# Side-chain replacements in a minibinder against a RelE/StbE family toxin

The target was a RelE/StbE family addiction module toxin, or possibly one domain of it: MKQVIFKKQPLKFLQKLDVKTKQRIINAIYSLPDGDVKPLRGYHPYKRLRIGPYRVIFDESGCIYTIMKIGSRGDVYK

The starting minibinder had 92 residues: SDLSPQQTQDVLAEMMNRLQLAFFQLPDDENSDEYGETESEKARMRKVMAIYYEKTIAEMRKAGASGESARKFAAQLIASMEEIYLSDDPDQ

Backbone model:
């Protein structure tokens, strides 16, 4: 069984979204490793998952996905 | 007797996932806050954690764990969640 751990920033980001957008992002996260995934250049070992205008920065270790940050394209890389 | 380490991990992983999903359904605090650390928000998270302590015990027992073992692992799960979400350390 895959395990997903959300850090505080992703939790707060998701809480502020409308239900439909929140569910879309959550569903995409729980579908990892499927989806639009690329390594995050300059921030090894992190990867990013793209969901429309949103990006999810995560780390993958064994069966655990740790969600580090969620935001828009420009905001998430800061 | 008790669950194997793998059976235990499977139950705890599922319960952690369900607990975090419940957090996403909590209302945002309109009296907000700088970084979401209001005492009101922490109190709501603690209520969810208390619910999932009991649910984790129930799931461990349903899978075959002793009551003592179920309480032990449920407490460990909740302690981990408290460290992540209720710690004052911004890097947790």
């Amino acid at each position: 069984m895959k395990q997903v751990i959300f850090k505080k920033q992703p939790l707060k980001f998701l809480q502020k979204l409308d239900v439909k957008t929140k569910q879309r992002i959550i569903n995409a996260i729980y579908s990892l490793p499927d989806g639009d995934v690329k390594p995050l250049r300059g921030y090894h070992p992190y990867k990013r998952l793209r969901i429309g205008p949103y990006r999810v920065i995560f780390d993958e270790s064994g069966c655990i996905y740790t969600i580090m940050k969620i935001g828009s394209r420009g905001d998430v890389y800061k | 007797s008790d669950l194997s380490p793998q059976q235990t991990q499977d139950v705890l992983a599922e319960m952690m996932n369900r607990l975090q999903l419940a957090f996403f359904q909590l209302p945002d605090d309109e009296n907000s806050d700088e970084y979401g650390e209001t005492e009101s928000e922490k109190a709501r998270m603690r209520k969810v954690m208390a619910i999932y302590y009991e649910k984790t015990i129930a799931e461990m027992r349903k899978a075959g764990a002793s009551g003592e073992s179920a309480r032990k692992f449920a407490a460990q799960l909740i302690a981990s969640m408290e460290e992540i979400y209720l710690s004052d350390d911004p890097d947790q």

The site combined an extended stretch at the target's N-terminus, M1 to K7, with neighbouring helical surfaces. Target residues F6, L11, L14 and I26 formed a hydrophobic patch, while K8, K12 and K16 presented positive charge. All structures and binding effects described here were inferred by computation, and none was measured.

In the starting design, the binder's first helix ran along the target strand, with Q20 hydrogen-bonding to the target backbone and L21, F23 and F24 covering the patch. Binder Y85 joined them from the third helix, and binder D28, E37 and E41 formed salt bridges with target lysines. Each design below was built from, and compared with, the best one so far, called the incumbent.

## Design 1: Q20R

Q20R lowered predicted affinity. In the first helix, binder Q20 had hydrogen-bonded to the backbone of target V4 and F6 and rested against I5 and F6. The arginine variant could not be placed reliably, so its contacts were unknown. A glutamine amide both donates and accepts hydrogen bonds, which suits an exposed strand edge, and the longer, donor-only arginine probably could not reproduce that pairing.

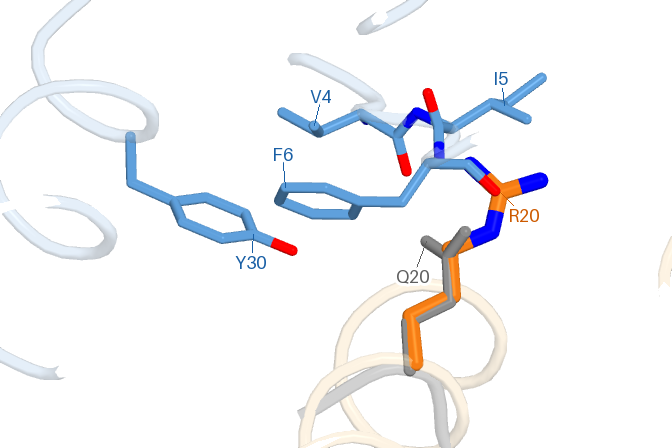
Q20R laid onto the earlier pose near target V4, I5, F6 and Y30, with the old side chain gray, the new one orange and target residues blue. In every panel, a dashed line is a polar contact in that particular model; the text goes by what most predictions agree on, which may be fewer bonds.

## Design 2: G36Q

The loop replacement G36Q underperformed in silico. Binder G36 had only grazed target K12, and no dependable pose emerged for the variant. Glycine permits backbone shapes that other residues resist, but the contacts themselves offered no explanation.

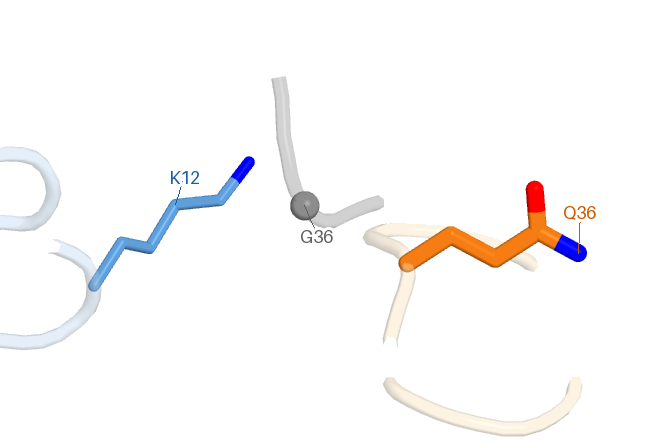
G36Q beside target K12.

## Design 3: E14R and G36L

With E14R and G36L together, predicted binding was weaker. Binder E14, in the first helix, had made no persistent target contact, and G36 had merely brushed target K12. The variant's position on the target was uncertain, so the loss could not be assigned to either the charge reversal or the bulkier loop residue.

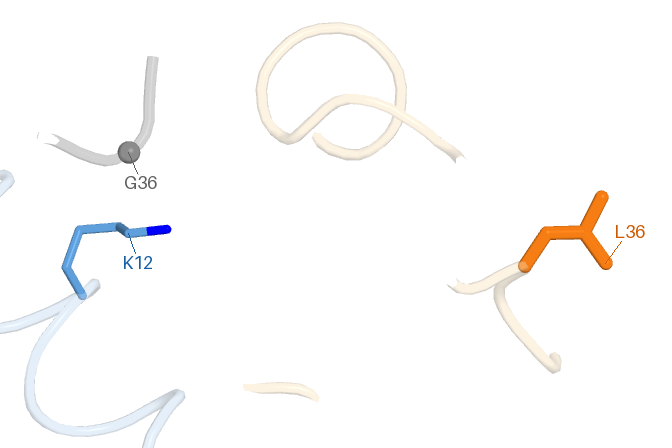
G36L laid onto the earlier pose, next to target K12.

## Design 4: F24I and G36Q

Combining F24I with G36Q gave far higher predicted affinity, and both replacements entered the new incumbent. In the first helix, binder F24 had sat against target F6, L11, L14 and I26, with a backbone hydrogen bond to K22. I24 kept all of these and also packed against K22. Binder Q36 only skimmed target K8 and K12, and binder D28 lost its salt bridge to K12.

Because G36Q alone had ranked lower, the gain pointed to F24I, at least alongside Q36. The compact, branched isoleucine may have fitted the patch better than a broad aromatic ring.

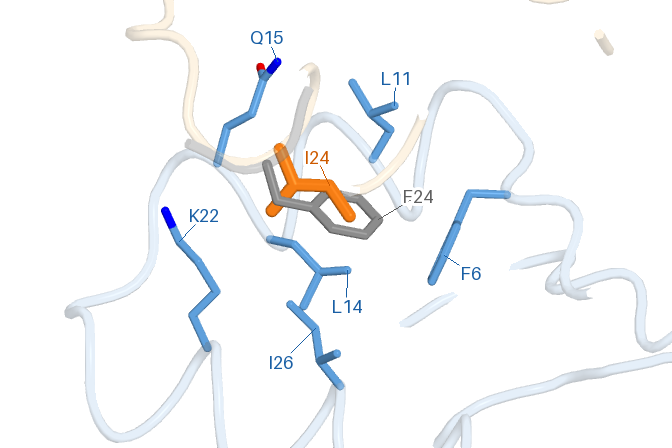
F24I among target F6, L11, L14, Q15, K22 and I26.

## Design 5: N17H and E34Q

N17H with E34Q ranked about level with the incumbent, and neither was kept. In the incumbent's first helix, N17 hydrogen-bonded to the backbone of target K2 and V4 and leaned on Y30. H17 gave up the backbone bonds but stayed against Y30 and hydrogen-bonded to it. In the binder loop, Q34 still touched target Q9 without the hydrogen bond E34 had made, while binder Y85 gained contact with target F6. These gains and losses may have cancelled.

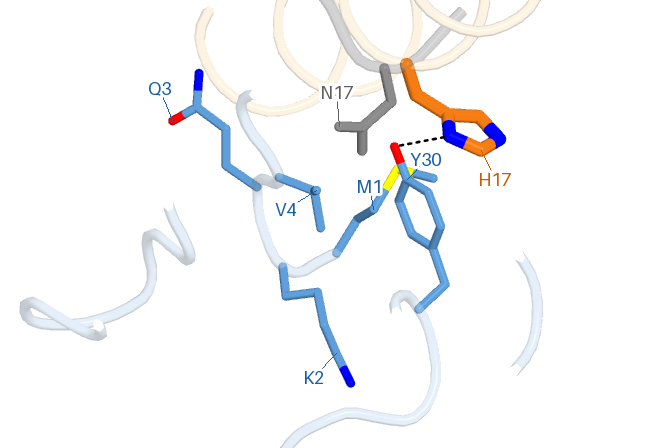
N17H with target M1, K2, Q3, V4 and Y30.

## Design 6: I24Y and D88E

The design carrying I24Y and D88E was predicted to bind far more weakly, and it had no trustworthy pose. Binder I24 had nestled into the hydrophobic patch, whereas loop residue D88 had no lasting target contact. A large ring with a polar hydroxyl at position 24 was therefore the likelier cause, although the replacements were not tested separately.

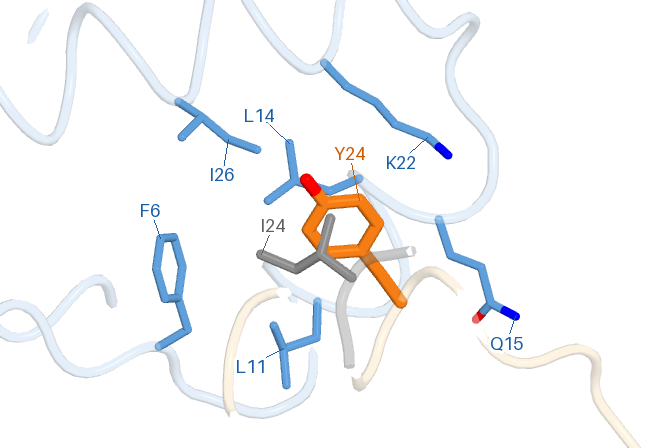
I24Y among target F6, L11, L14, Q15, K22 and I26.

## Design 7: E34T and E37D

The loop pair E34T and E37D ranked lower. Binder E34 had touched and hydrogen-bonded to target Q9, and E37 had made glancing contact with target K8 and K12. Neither T34 nor D37 engaged the target consistently. Both are shorter than glutamate, so the loop plausibly lost reach, though each replacement's share was unresolved.

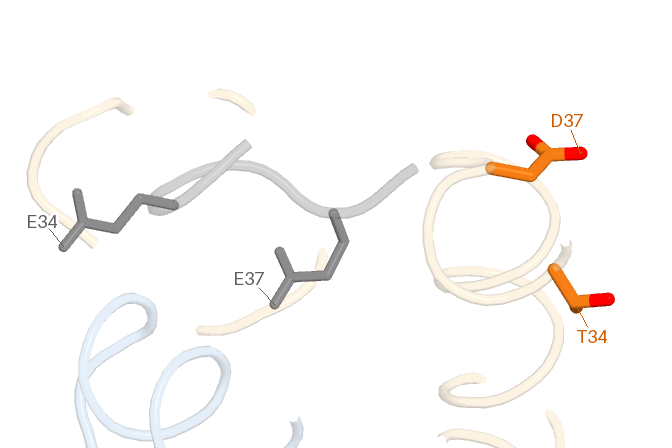
E37D and E34T, with the old binder laid onto the new pose and no target residue close enough to draw.

## Design 8: E14R and S87N

Predicted affinity was essentially unchanged by E14R and S87N, and the incumbent stayed. Binder position 14 lay against target M1 as either glutamate or arginine. In a loop near the binder's C-terminus, N87 preserved the backbone hydrogen bond that S87 made to target K8, consistent with a main-chain contact tolerating either small polar residue.

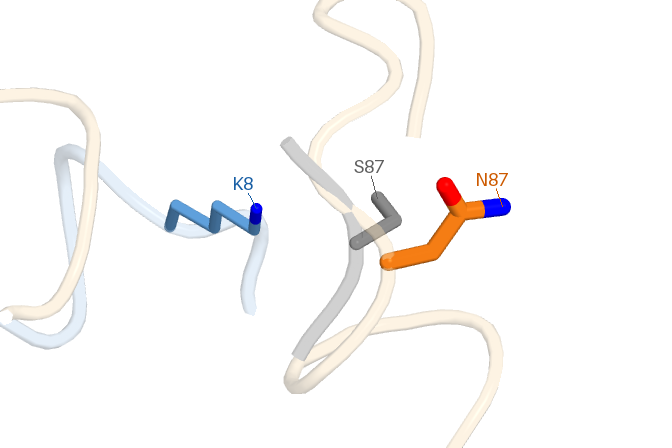
S87N beside target K8.

## Design 9: E34D

E34D performed much like the incumbent in silico and was not carried forward. The shorter acid left target Q9, giving up packing and a hydrogen bond, and formed a salt bridge with target K16. The binder loop apparently traded one polar interaction for another of similar worth.

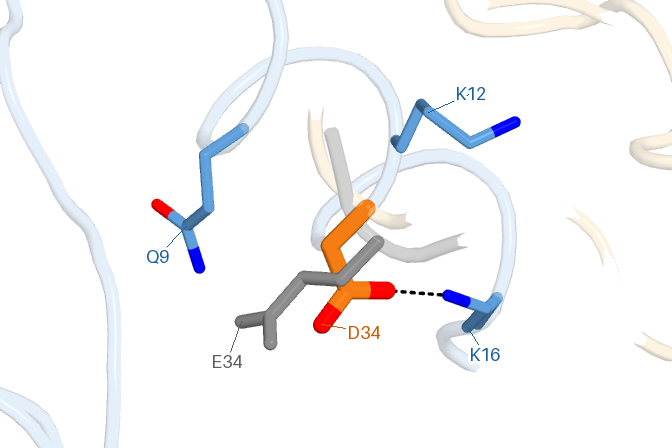
E34D with target Q9, K12 and K16.

## Design 10: A13S

A13S left predicted binding about the same and was not retained. In the binder's first helix, serine rested against target Q3 just as alanine had. Its hydroxyl found no hydrogen-bond partner on the target, which may be why it added nothing.

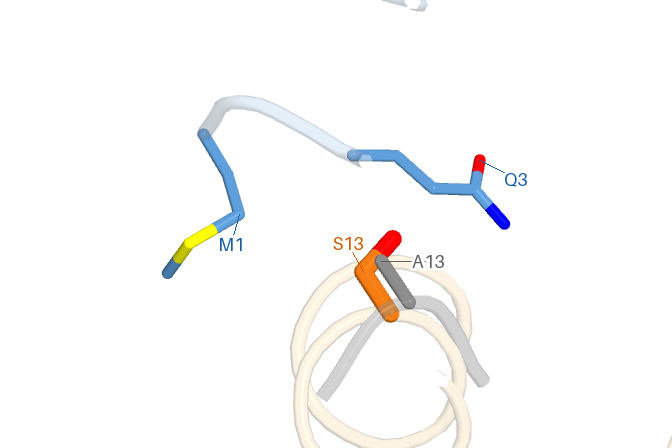
A13S near target M1 and Q3.

## Design 11: A13T

With A13T, the ranking hardly moved and the incumbent held. Threonine kept alanine's contact with target Q3 and also reached target M1. Binder position 13 seemed to have room for a small branched side chain, but the extra contact brought no predicted benefit.

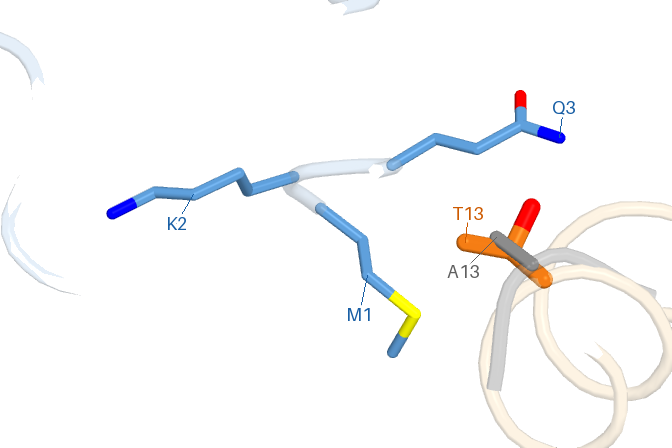
A13T near target M1, K2 and Q3.

## Design 12: M16S

The M16S design was predicted to bind more tightly and became the incumbent. In the first helix, binder M16 had lain across target Q3 and I5. Serine let go of I5 but stayed against Q3 and hydrogen-bonded to it. Nearby, binder D10 and A13 gained contact with target M1, and D10 also hydrogen-bonded to its backbone.

A small polar residue may have let this part of the helix settle more snugly along the target's N-terminus. Removing bulk at one position can create contacts at others.

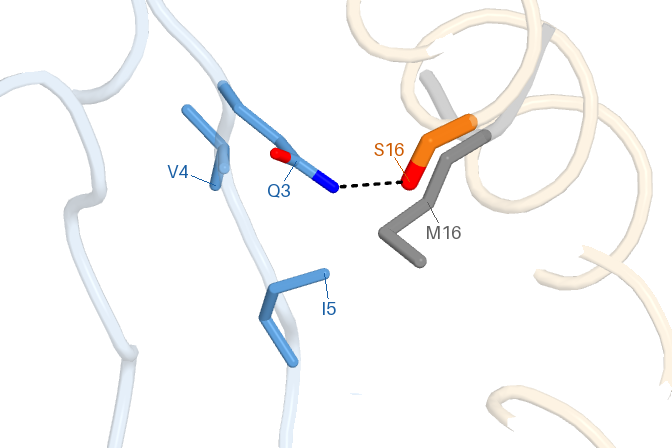
M16S against target Q3, V4 and I5.

## Design 13: S16T and Y85F

S16T combined with Y85F underperformed in silico. Binder T16 lost the hydrogen bond to target Q3 and only grazed Q3 and I5. In the third helix, Y85 had hydrogen-bonded to the backbone of target F6 and touched L11. Lacking the hydroxyl, F85 simply lay against target K8, L11 and K12.

Binder D10 and A13 also released target M1, although binder Q20 gained contact with target L11, and binder F23 and L26 with target Q15. The added contacts apparently did not repay the lost hydrogen bonds, but either replacement could have been responsible.

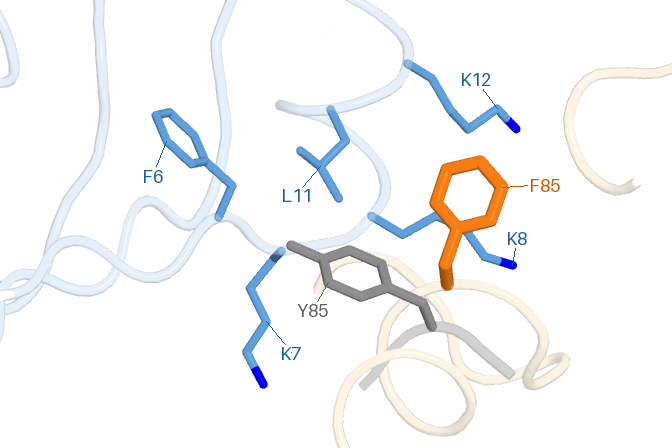
Y85F with target F6, K7, K8, L11 and K12.

## Design 14: N17F

Predicted affinity was far lower with N17F. Binder N17 had hydrogen-bonded to target Y30 and to the backbone of K2 and V4. Phenylalanine packed against target M1 and Y30 but could make none of those bonds. Binder D10 also lost its hold on M1, and S16 its hydrogen bond to target Q3.

Histidine had been tolerated in design 5 without the backbone bonds, so their loss was probably not the whole reason. A larger, wholly nonpolar ring also forfeited bonding to Y30 and seemed to disturb its neighbours.

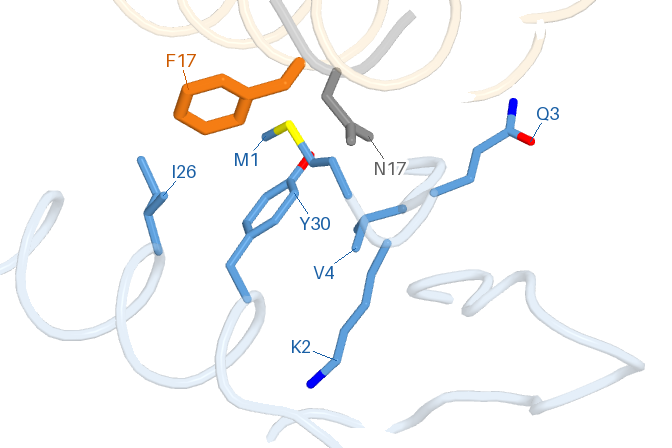
N17F with target M1, K2, Q3, V4, I26 and Y30.

## Design 15: E14V

E14V made no appreciable difference to predicted binding and was not kept. Valine touched target M1, as glutamate and arginine had at this helix position. That contact seemed to need only some side-chain carbon, regardless of charge.

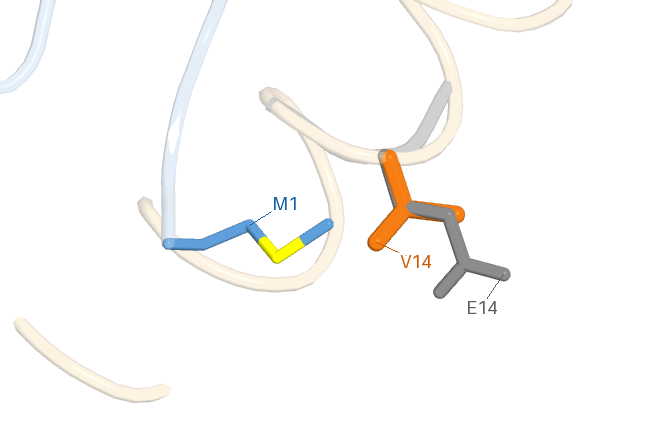
E14V beside target M1.

## Design 16: N17H and S87Y

Together, N17H and S87Y ranked far lower. Binder H17 kept the packing and hydrogen bond with target Y30 but lost the bonds to the K2 and V4 backbone. Binder Y87 lost the backbone hydrogen bond to target K8 and scarcely reached that residue, while binder D10 and A13 parted from target M1.

The level results with H17 in design 5 and N87 in design 8 cast suspicion on the bulky tyrosine. However, histidine might have cost more in an incumbent carrying S16, so the cause remained open.

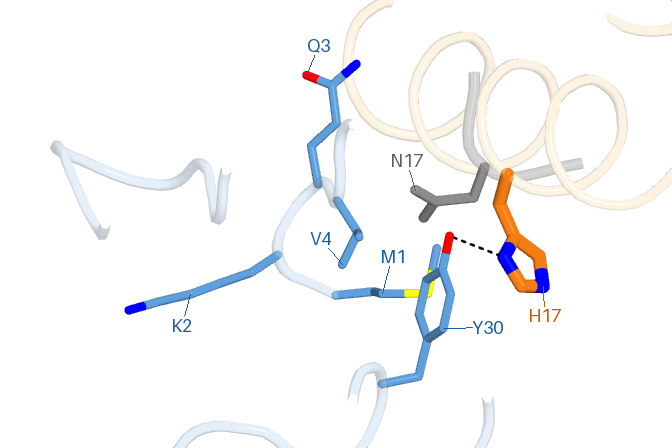
N17H near target M1, K2, Q3, V4 and Y30.

## Design 17: E37F

E37F outperformed the incumbent in silico and was carried forward. In the binder loop, E37 had touched target K8 and formed a salt bridge with it. F37 gave up the charge pairing and lay against target K8, L11 and K12. Lysine has a long hydrocarbon stem, so these lysines and the leucine probably offered the ring a nonpolar surface.

Elsewhere, binder Q9 gained a hydrogen bond to target Q3, binder Q36 a backbone hydrogen bond to target K12, and binder Y85 contact with target K8. Binder D10 lost its hydrogen bond to target M1, and binder D28 its contact with target K16.

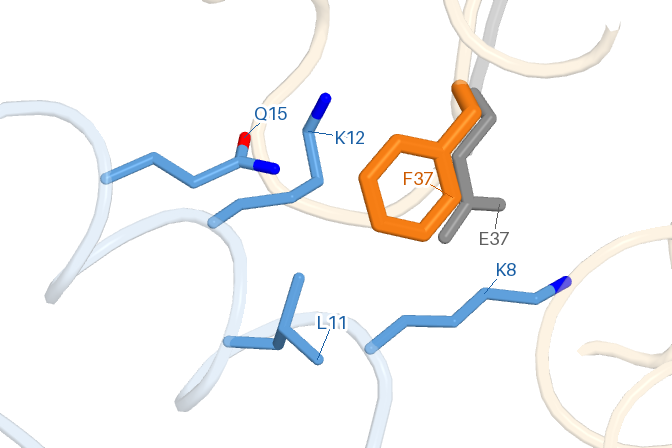
E37F with target K8, L11, K12 and Q15.

## The resulting design

The best design overall carried M16S, F24I, G36Q and E37F, and it ranked far higher than the start, with a confidently predicted interface. Its sequence was: SDLSPQQTQDVLAEMSNRLQLAFIQLPDDENSDEYQFTESEKARMRKVMAIYYEKTIAEMRKAGASGESARKFAAQLIASMEEIYLSDDPDQ

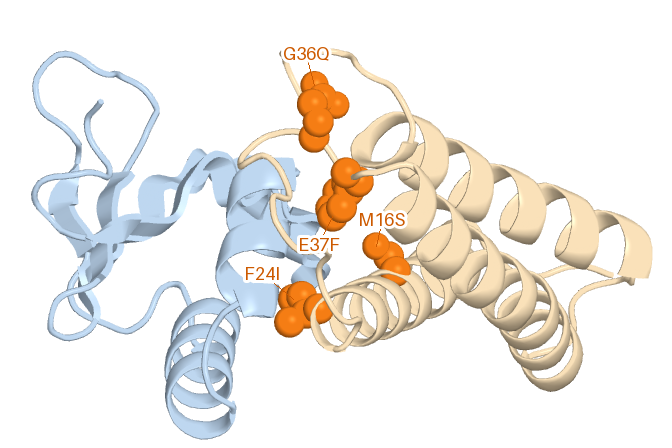
The whole final complex, with the target pale blue, the binder pale orange and side chains that differ from the start as orange spheres.

## What this target wants from a binder

Along the target strand, the predictions favored polar side chains on the binder's first helix: a small serine at 16 for target Q3, and amides at 17 and 20 for the backbone of target K2, V4 and F6. Over the hydrophobic patch, they favored a branched aliphatic residue at binder position 24, beside L21 and F23. At binder position 37, they preferred an aromatic ring to glutamate, despite the nearby lysines.

The top-ranked model also retained the hydrogen bonds from binder Y85 to the target F6 backbone and from the binder S87 backbone to target K8, plus the salt bridge between binder E41 and target K12. Binder positions 13, 14 and 34 tolerated the single replacements tried without predicted gain.

The predictions argued against arginine at binder position 20, phenylalanine at 17, and G36Q on its own. With less certainty, because these came in pairs, they also disfavored tyrosine at 24 or 87, leucine at 36, shortening both 34 and 37, and combining threonine at 16 with loss of the Y85 hydroxyl.